# Side-chain swaps in a nanobody against the mitomycin resistance protein

The target was the mitomycin resistance protein from Actinomycetes.

Target sequence: MSSELSELANVGPAVAAYFDRIGVTAIAQLRGQDPVELYERMSAAHGRRLDPCLLDTVMSAVDQAEGKPARPWWHYTPDRKRLLAGTRP

Starting nanobody, numbered sequentially along the chain: QVQLVESGGGSVQAGGSLRLSCAASGSISDLYAVGWFRQAPGKEREGVAALNIILEARYYANSVKGRFTVSLDNAKNTVYLQMNSLKPEDTALYYCAAQGPGDGFDDLDDDWDYWGQGTQVTVSA

The two are predicted to dock like this:
Amino acid sequence: MSSELSELANVGPAVAAYFDRIGVTAIAQLRGQDPVELYERMSAAHGRRLDPCLLDTVMSAVDQAEGKPARPWWHYTPDRKRLLAGTRP
Amino acid sequence: QVQLVESGGGSVQAGGSLRLSCAASGSISDLYAVGWFRQAPGKEREGVAALNIILEARYYANSVKGRFTVSLDNAKNTVYLQMNSLKPEDTALYYCAAQGPGDGFDDLDDDWDYWGQGTQVTVSA
């Protein structure tokens, strides 16, 4: 079944499923959310640390929900590396 | 350690179609993402269409959405860009590019580190 979130750029079925597992199924639920916190909840729900590149798409999804332009996922990679540097093993 | 070689460029009249191919020397299924960039004279290089293999996500620039389709043939280790309804403003040097794989656990390669030499597409009015 398609998700409302799949309407967002960079969000395909796999990304939408990660959101669904943490109870996020509507675009409105993304507004004001911390993308790192969402990624960490996704990882905890999955039982292991997920591919860090997923955070690029989560940042994009939050931006789009807040009315910012849809950027390609790789636009977010530098910020993702900076944000995750303090949380890596 | 992926090498990318583009083919399929050429000249075409507006409204026409072309399919670009990008043959890879390594397994494309091991890459994080594959995609196509273009650079028109006097302009910055821009992302046109890309496929995130790990996340099963696609990106298309607004100027090509609905006209271009990126696809992957794992058996042929080849990335395609199908370009329909071509316009003169699509004239550019088109590059195949790839992200990944990284060299270690802590360093996922999420930069576009692998590039082909480019193939010219020219669309006449």
């Amino acid at each position: 079944m398609s998700s409302e979130l799949s309407e967002l750029a960079n969000v395909g079925p796999a990304v939408a499923a990660y959101f669904d597992r943490i109870g996020v199924t509507a675009i409105a639920q993304l507004r004001g959310q911390d993308p790192v916190e969402l990624y960490e909840r996704m990882s905890a729900a999955h039982g292991r640390r997920l591919d860090p590149c997923l955070l690029d798409t989560v940042m994009s999804a939050v931006d789009q929900a807040e009315g910012k332009p849809a950027r390609p996922w790789w636009h977010y990679t530098p910020d993702r590396k900076r944000l995750l540097a303090g949380t890596r093993p | 350690q992926v090498q990318l070689v583009e083919s399929g460029g050429g000249s075409v009249q507006a409204g026409g179609s072309l399919r670009l191919s990008c043959a890879a020397s390594g397994s494309i299924s091991d890459l994080y993402a594959v995609g196509w960039f273009r650079q028109a004279p006097g302009k910055e290089r821009e992302g046109v269409a890309a496929l995130n293999i790990i996340l099963e996500a696609r990106y298309y620039a607004n100027s090509v959405k609905g006209r271009f389709t990126v696809s992957l043939d794992n058996a042929k280790n080849t990335v395609y860009l199908q370009m329909n309804s071509l316009k003169p403003e699509d004239t550019a040097l088109y590059y195949c590019a790839a992200q990944g794989p990284g060299d270690g656990f802590d360093d996922l390669d999420d930069d576009w580190d692998y590039w082909g030499q480019g193939t010219q597409v020219t669309v006449s009015a």

All structures and effects on binding described here were predicted by computer rather than measured.

## CDR1 and the surface around target D51

The first variant, Y32R in CDR1, came out ahead of the starting nanobody in the prediction. The tyrosine had rested against target C53, whereas the arginine formed a salt bridge with target D51, suggesting that a long, positive side chain suited this acidic spot. Other contacts shifted too: CDR3 gained interactions with target P52, R80 and R88, while binder L55 and D110 lost some packing. This variant became the current lead.

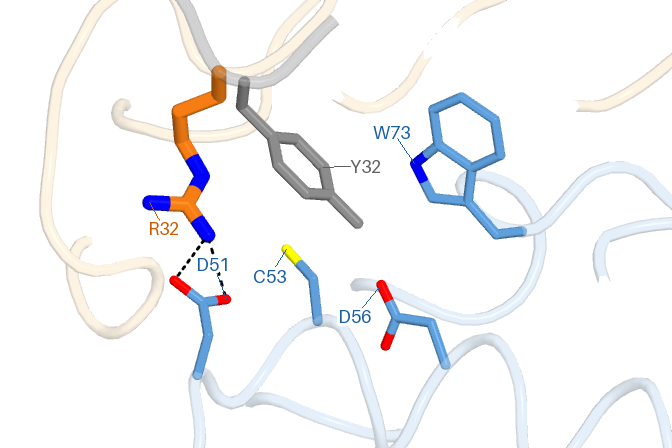
The Y32R swap beside target D51, C53, D56 and W73, with the old side chain in gray, the new one in orange and target residues in blue. Only one of the repeated predictions is pictured each time, with dashes for its possible hydrogen bonds; the description keeps to bonds found in a majority of the models.

Predicted affinity decreased when R32P was combined with L51M in CDR2. Proline, with neither the reach nor the charge of arginine, gave up the bridge to target D51, and CDR3 lost contacts with target R88 and P89. Methionine only grazed target W73, as leucine had. The proline was therefore the likelier cause, although the swaps were not tested separately.

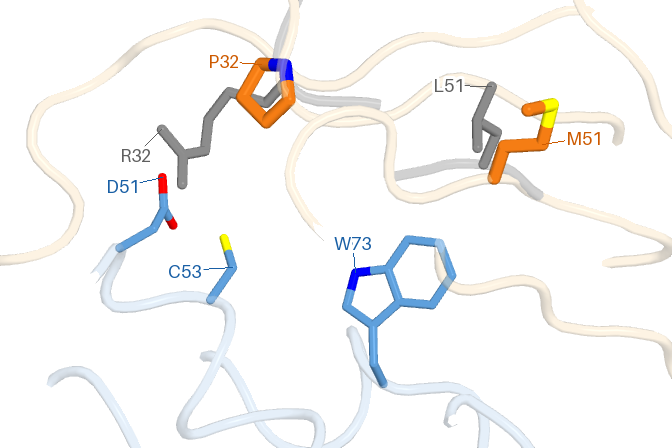
R32P and L51M with target D51, C53 and W73.

## CDR3 and the target from W74 to P89

The CDR3 pair D103Q and D106E left predicted affinity essentially unchanged. Glutamine dropped the aspartate's salt bridge to target R88, and position 106 exchanged a backbone hydrogen bond with target K81 for a glancing contact with P89. Binder G104 and D107 also lost backbone hydrogen bonds. These polar contacts appeared to matter little overall, and neither swap was kept.

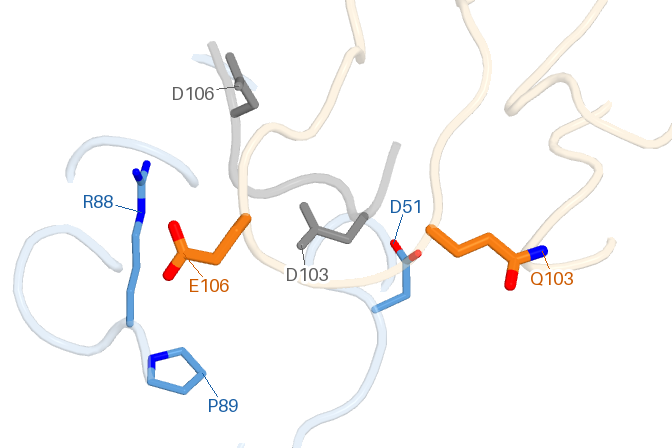
D103Q and D106E near target D51, R88 and P89, with the earlier binder superimposed on the new pose.

With W112F, further along CDR3, predicted affinity increased. Both rings packed against target W74, so the local contact did not explain the gain. The smaller ring may have let the nanobody settle differently, since I54 and L55 in CDR2 now reached target C53 and V15, respectively, although binder D103 lost its bridge to target R88. W112F joined Y32R in the current lead.

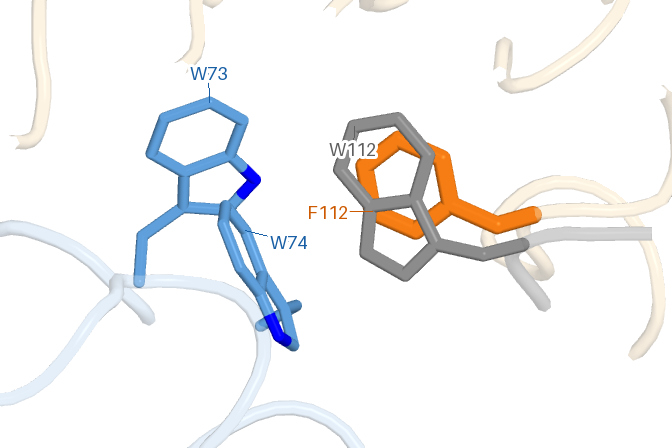
W112F beside target W73 and W74.

The D110A variant came out behind in the prediction. This CDR3 aspartate had lain against target T77 and paired with R80 on the same helix, whereas alanine only brushed T77. Removing a carboxylate from beside a basic patch, along with some packing, plausibly accounted for the decline.

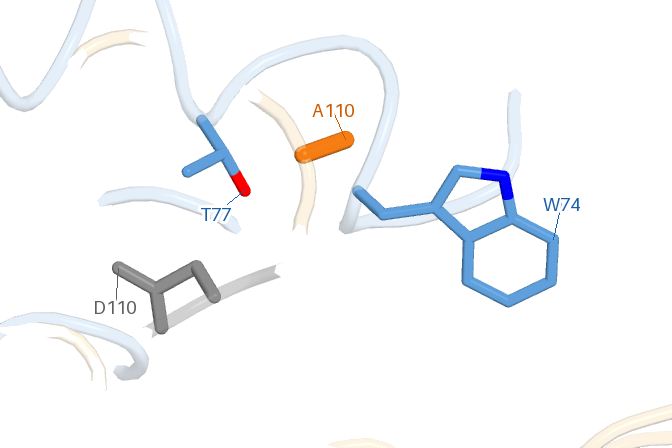
D110A near target W74 and T77, with the earlier binder superimposed on the new pose.

## CDR2 and CDR3 around target P52 and W73

Y59K in CDR2 fell far behind the current lead in the prediction. The tyrosine had spread across target R71, P72, W73 and W74; with lysine, the nanobody could no longer be placed reliably. A broad aromatic ring generally packs well on proline and tryptophan, and a flexible, charged chain probably could not replace that surface.

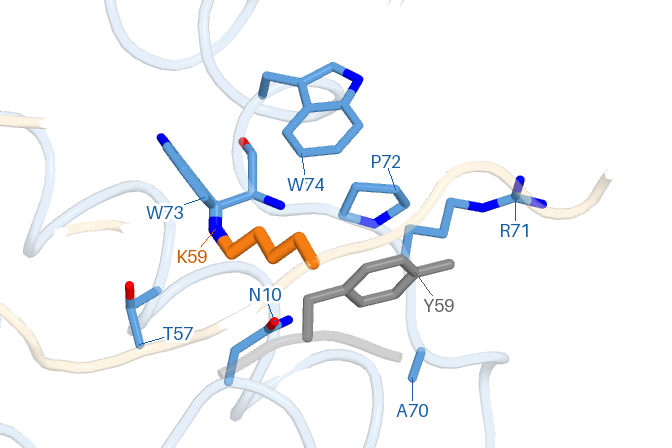
Y59K with target N10, T57 and the stretch from A70 to W74.

A variant carrying N52F in CDR2 and D110Q in CDR3 showed a large decrease in predicted affinity. Phenylalanine kept the asparagine's contact with target W73 and extended to C53 and T57, but binder I54 and L55 lost their hold on C53, as if crowded out. The neutral glutamine packed against target T77 and K81 without the salt bridge to R80. Either swap, or both, could have been responsible.

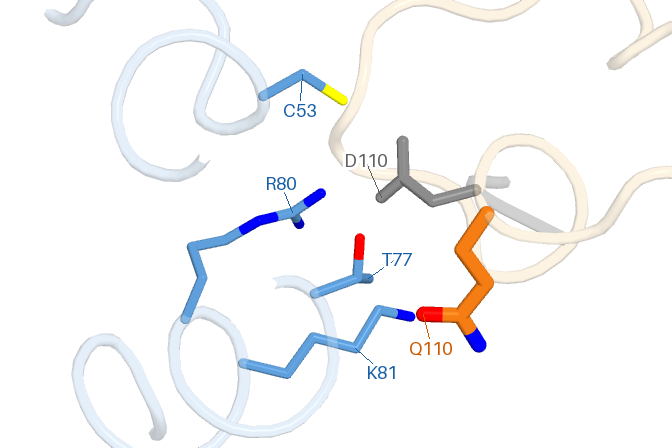
The D110Q swap, with target C53, T77, R80 and K81 drawn.

Predicted affinity also decreased with F105M in CDR3. The phenylalanine had covered target R49 and P52, while methionine kept P52 but turned toward L84 and R88. Binder D107 lost its backbone hydrogen bond to target K81, and binder D110 its bridge to R80, which suggested that the ring helped to position the rest of the loop.

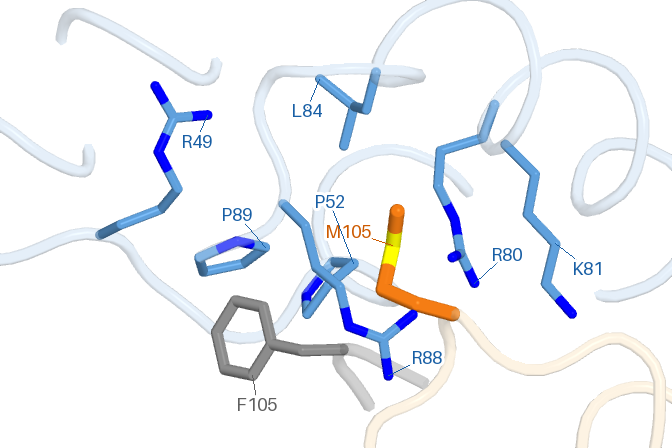
F105M among target residues including R49, P52, L84 and R88.

Together, the CDR2 swaps L51M and I54R put the design far behind in the prediction. Binder position 51 again stayed at the fringe of target W73. Isoleucine 54 had fitted against target D51 and C53, but arginine merely skimmed D51, forming no salt bridge despite its charge, and binder L55 left target V15. The lost packing pointed to I54R, although it was never tested alone.

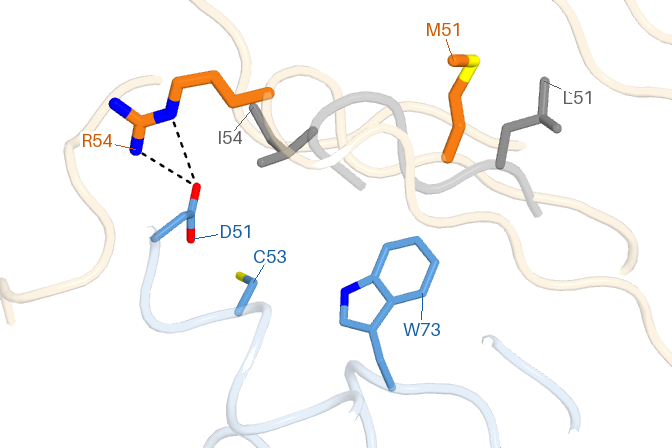
L51M and I54R with target D51, C53 and W73.

When Y59K was paired with D110N, predicted affinity decreased sharply. No dependable binding arrangement emerged, so there were no new contacts to interpret. The swaps removed both the ring that had covered target R71 to W74 and the charge that had paired with target R80. Because Y59K alone had already caused a large drop, the asparagine's share could not be judged.

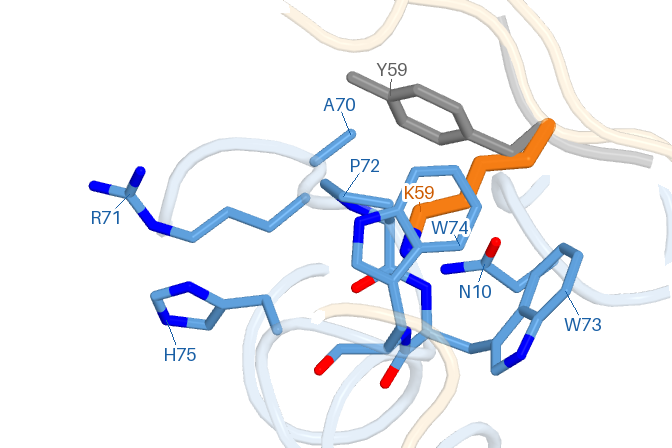
Y59K near target N10 and A70 to H75, with the variant superimposed on the earlier design's pose.

Reversing a CDR3 charge with D107K made no appreciable difference to the prediction. The aspartate had been linked to target K81 by a backbone hydrogen bond, and lysine found no lasting partner. Unlike D110, this acidic residue seemed dispensable. The current lead was retained.

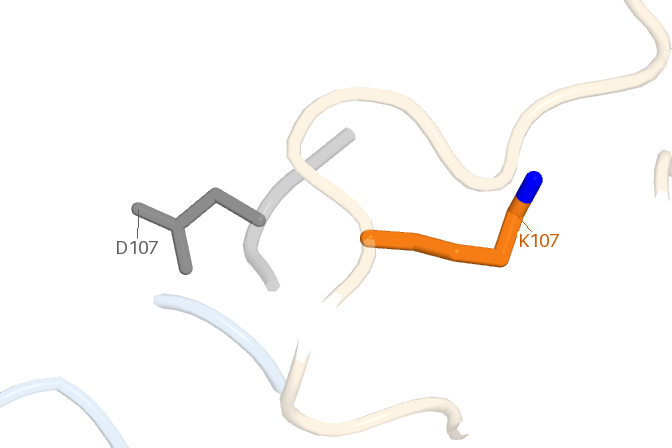
D107K, with the earlier binder superimposed on the new pose and no target residue near enough to draw.

N52G in CDR2 came out behind in the prediction. Without a side chain, the position lost most of its contact with target W73. Binder A57 gained contact with that tryptophan, but binder A33 lost it, and I54 and L55 slipped off target C53 and V15. The asparagine may have both filled a small space and steadied a loop that glycine made more flexible.

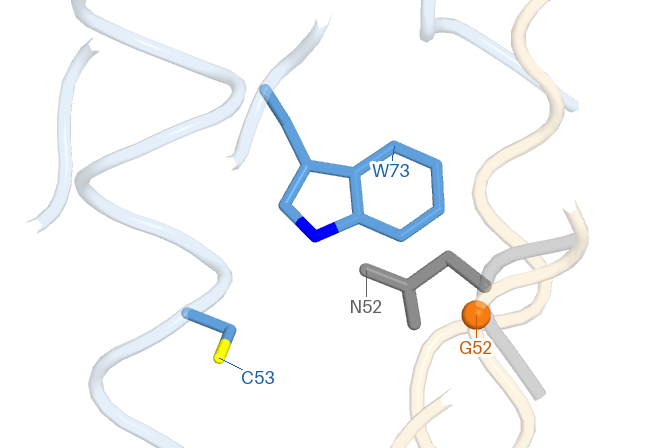
N52G beside target C53 and W73.

## The target's N10 loop and P52 to T57 helix

The CDR2 variant R58Q was level with the current lead in the prediction and was not adopted. Arginine and glutamine made the same main-chain hydrogen bond to the backbone of target N10. Such a bond does not involve the side chain, which probably explained the tolerance.

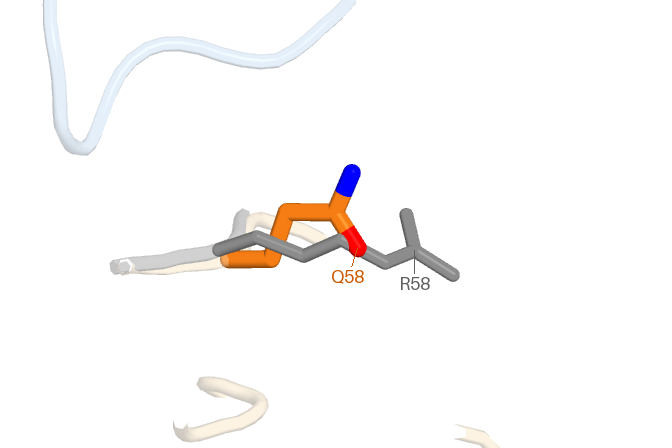
R58Q, with no target residue close enough to be shown.

A large decrease in predicted affinity followed F105I in CDR3. Isoleucine still met target P52 but no longer R49. Binder I54 and L55 lost packing against target C53 and V15, and binder D107 lost its hydrogen bond to K81. Taken with the methionine result, this implied that hydrophobicity alone was insufficient here and that the flat ring's shape and reach mattered.

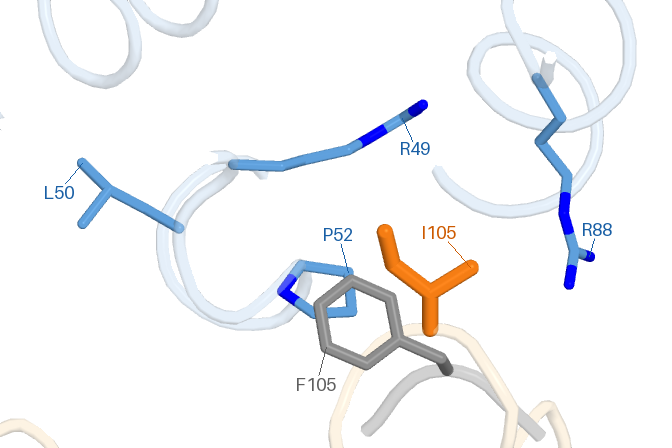
F105I with target R49, L50, P52 and R88.

A57S in CDR2, made together with D109S in CDR3, came out ahead in the prediction. Alanine had made only faint contact with target N10 and G12, whereas serine, a similarly small residue with a hydroxyl, hydrogen-bonded to the backbone of N10. Binder position 109 had no persistent target contact before or after. The new bond was the more visible explanation, but an indirect effect of D109S could not be excluded. Both swaps entered the current lead.

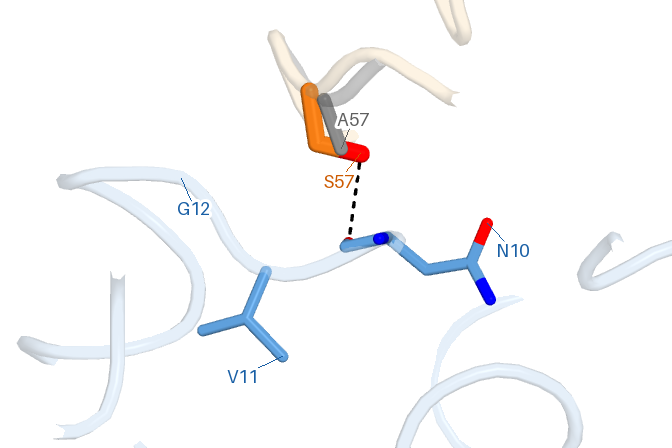
A57S beside target N10, V11 and G12.

With N52R in CDR2, predicted affinity decreased steeply. Arginine kept the packing on target W73, packed against C53, hydrogen-bonded to the C53 backbone and to T57, and formed a salt bridge with D56. However, binder R32 lost its bridge to target D51, and binder I54 came away from D51 and C53. As in the variant containing N52F, a large residue here seemed to gain contacts at its neighbours' expense.

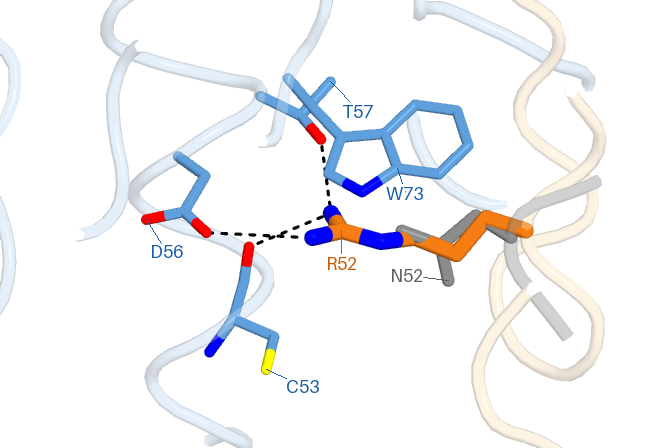
N52R among target C53, D56, T57 and W73.

## The interface as a whole

The best design carried Y32R, A57S, D109S and W112F. It came out far ahead of the starting nanobody in the prediction, with a confidently modelled interface.

Final sequence: QVQLVESGGGSVQAGGSLRLSCAASGSISDLRAVGWFRQAPGKEREGVAALNIILESRYYANSVKGRFTVSLDNAKNTVYLQMNSLKPEDTALYYCAAQGPGDGFDDLSDDFDYWGQGTQVTVSA

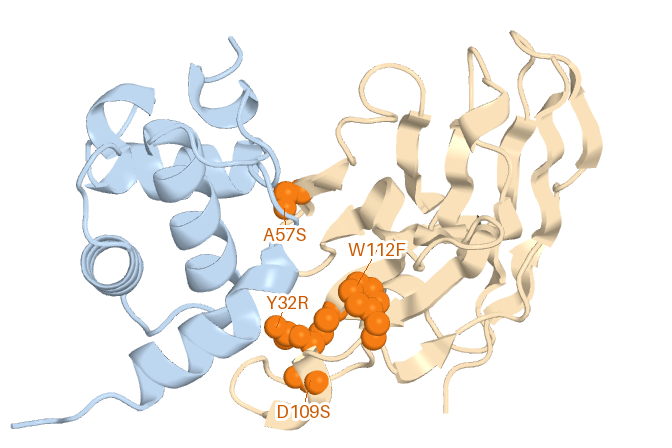
The final complex, with the target in pale blue, the nanobody in pale orange and side chains that differ from the start as orange spheres.

The predictions favored a binder that enclosed target W73 and W74, with an aromatic ring at binder position 59, phenylalanine over tryptophan at 112, and a modestly sized asparagine at 52. Binder A33, F37 and A50 completed this surface but were not varied. Around target P52 and C53, the preferred design placed a flat ring at 105 and aliphatic side chains at 54 and 55.

Around this packing, the predictions favored matched charges, with binder R32 facing target D51 and binder D110 facing R80 and K81. Serine at 57, bonded to the backbone of target N10, was favored in combination with serine at 109. Binder positions 58, 103, 106 and 107 tolerated the swaps tried. The predictions argued against replacing the rings at 59 and 105, removing the charge at 110, or moving to glycine or a bulky residue at 52, and probably against proline at 32 and arginine at 54. Extra contacts from one side chain did not improve predicted affinity when they came at the cost of the surrounding fit.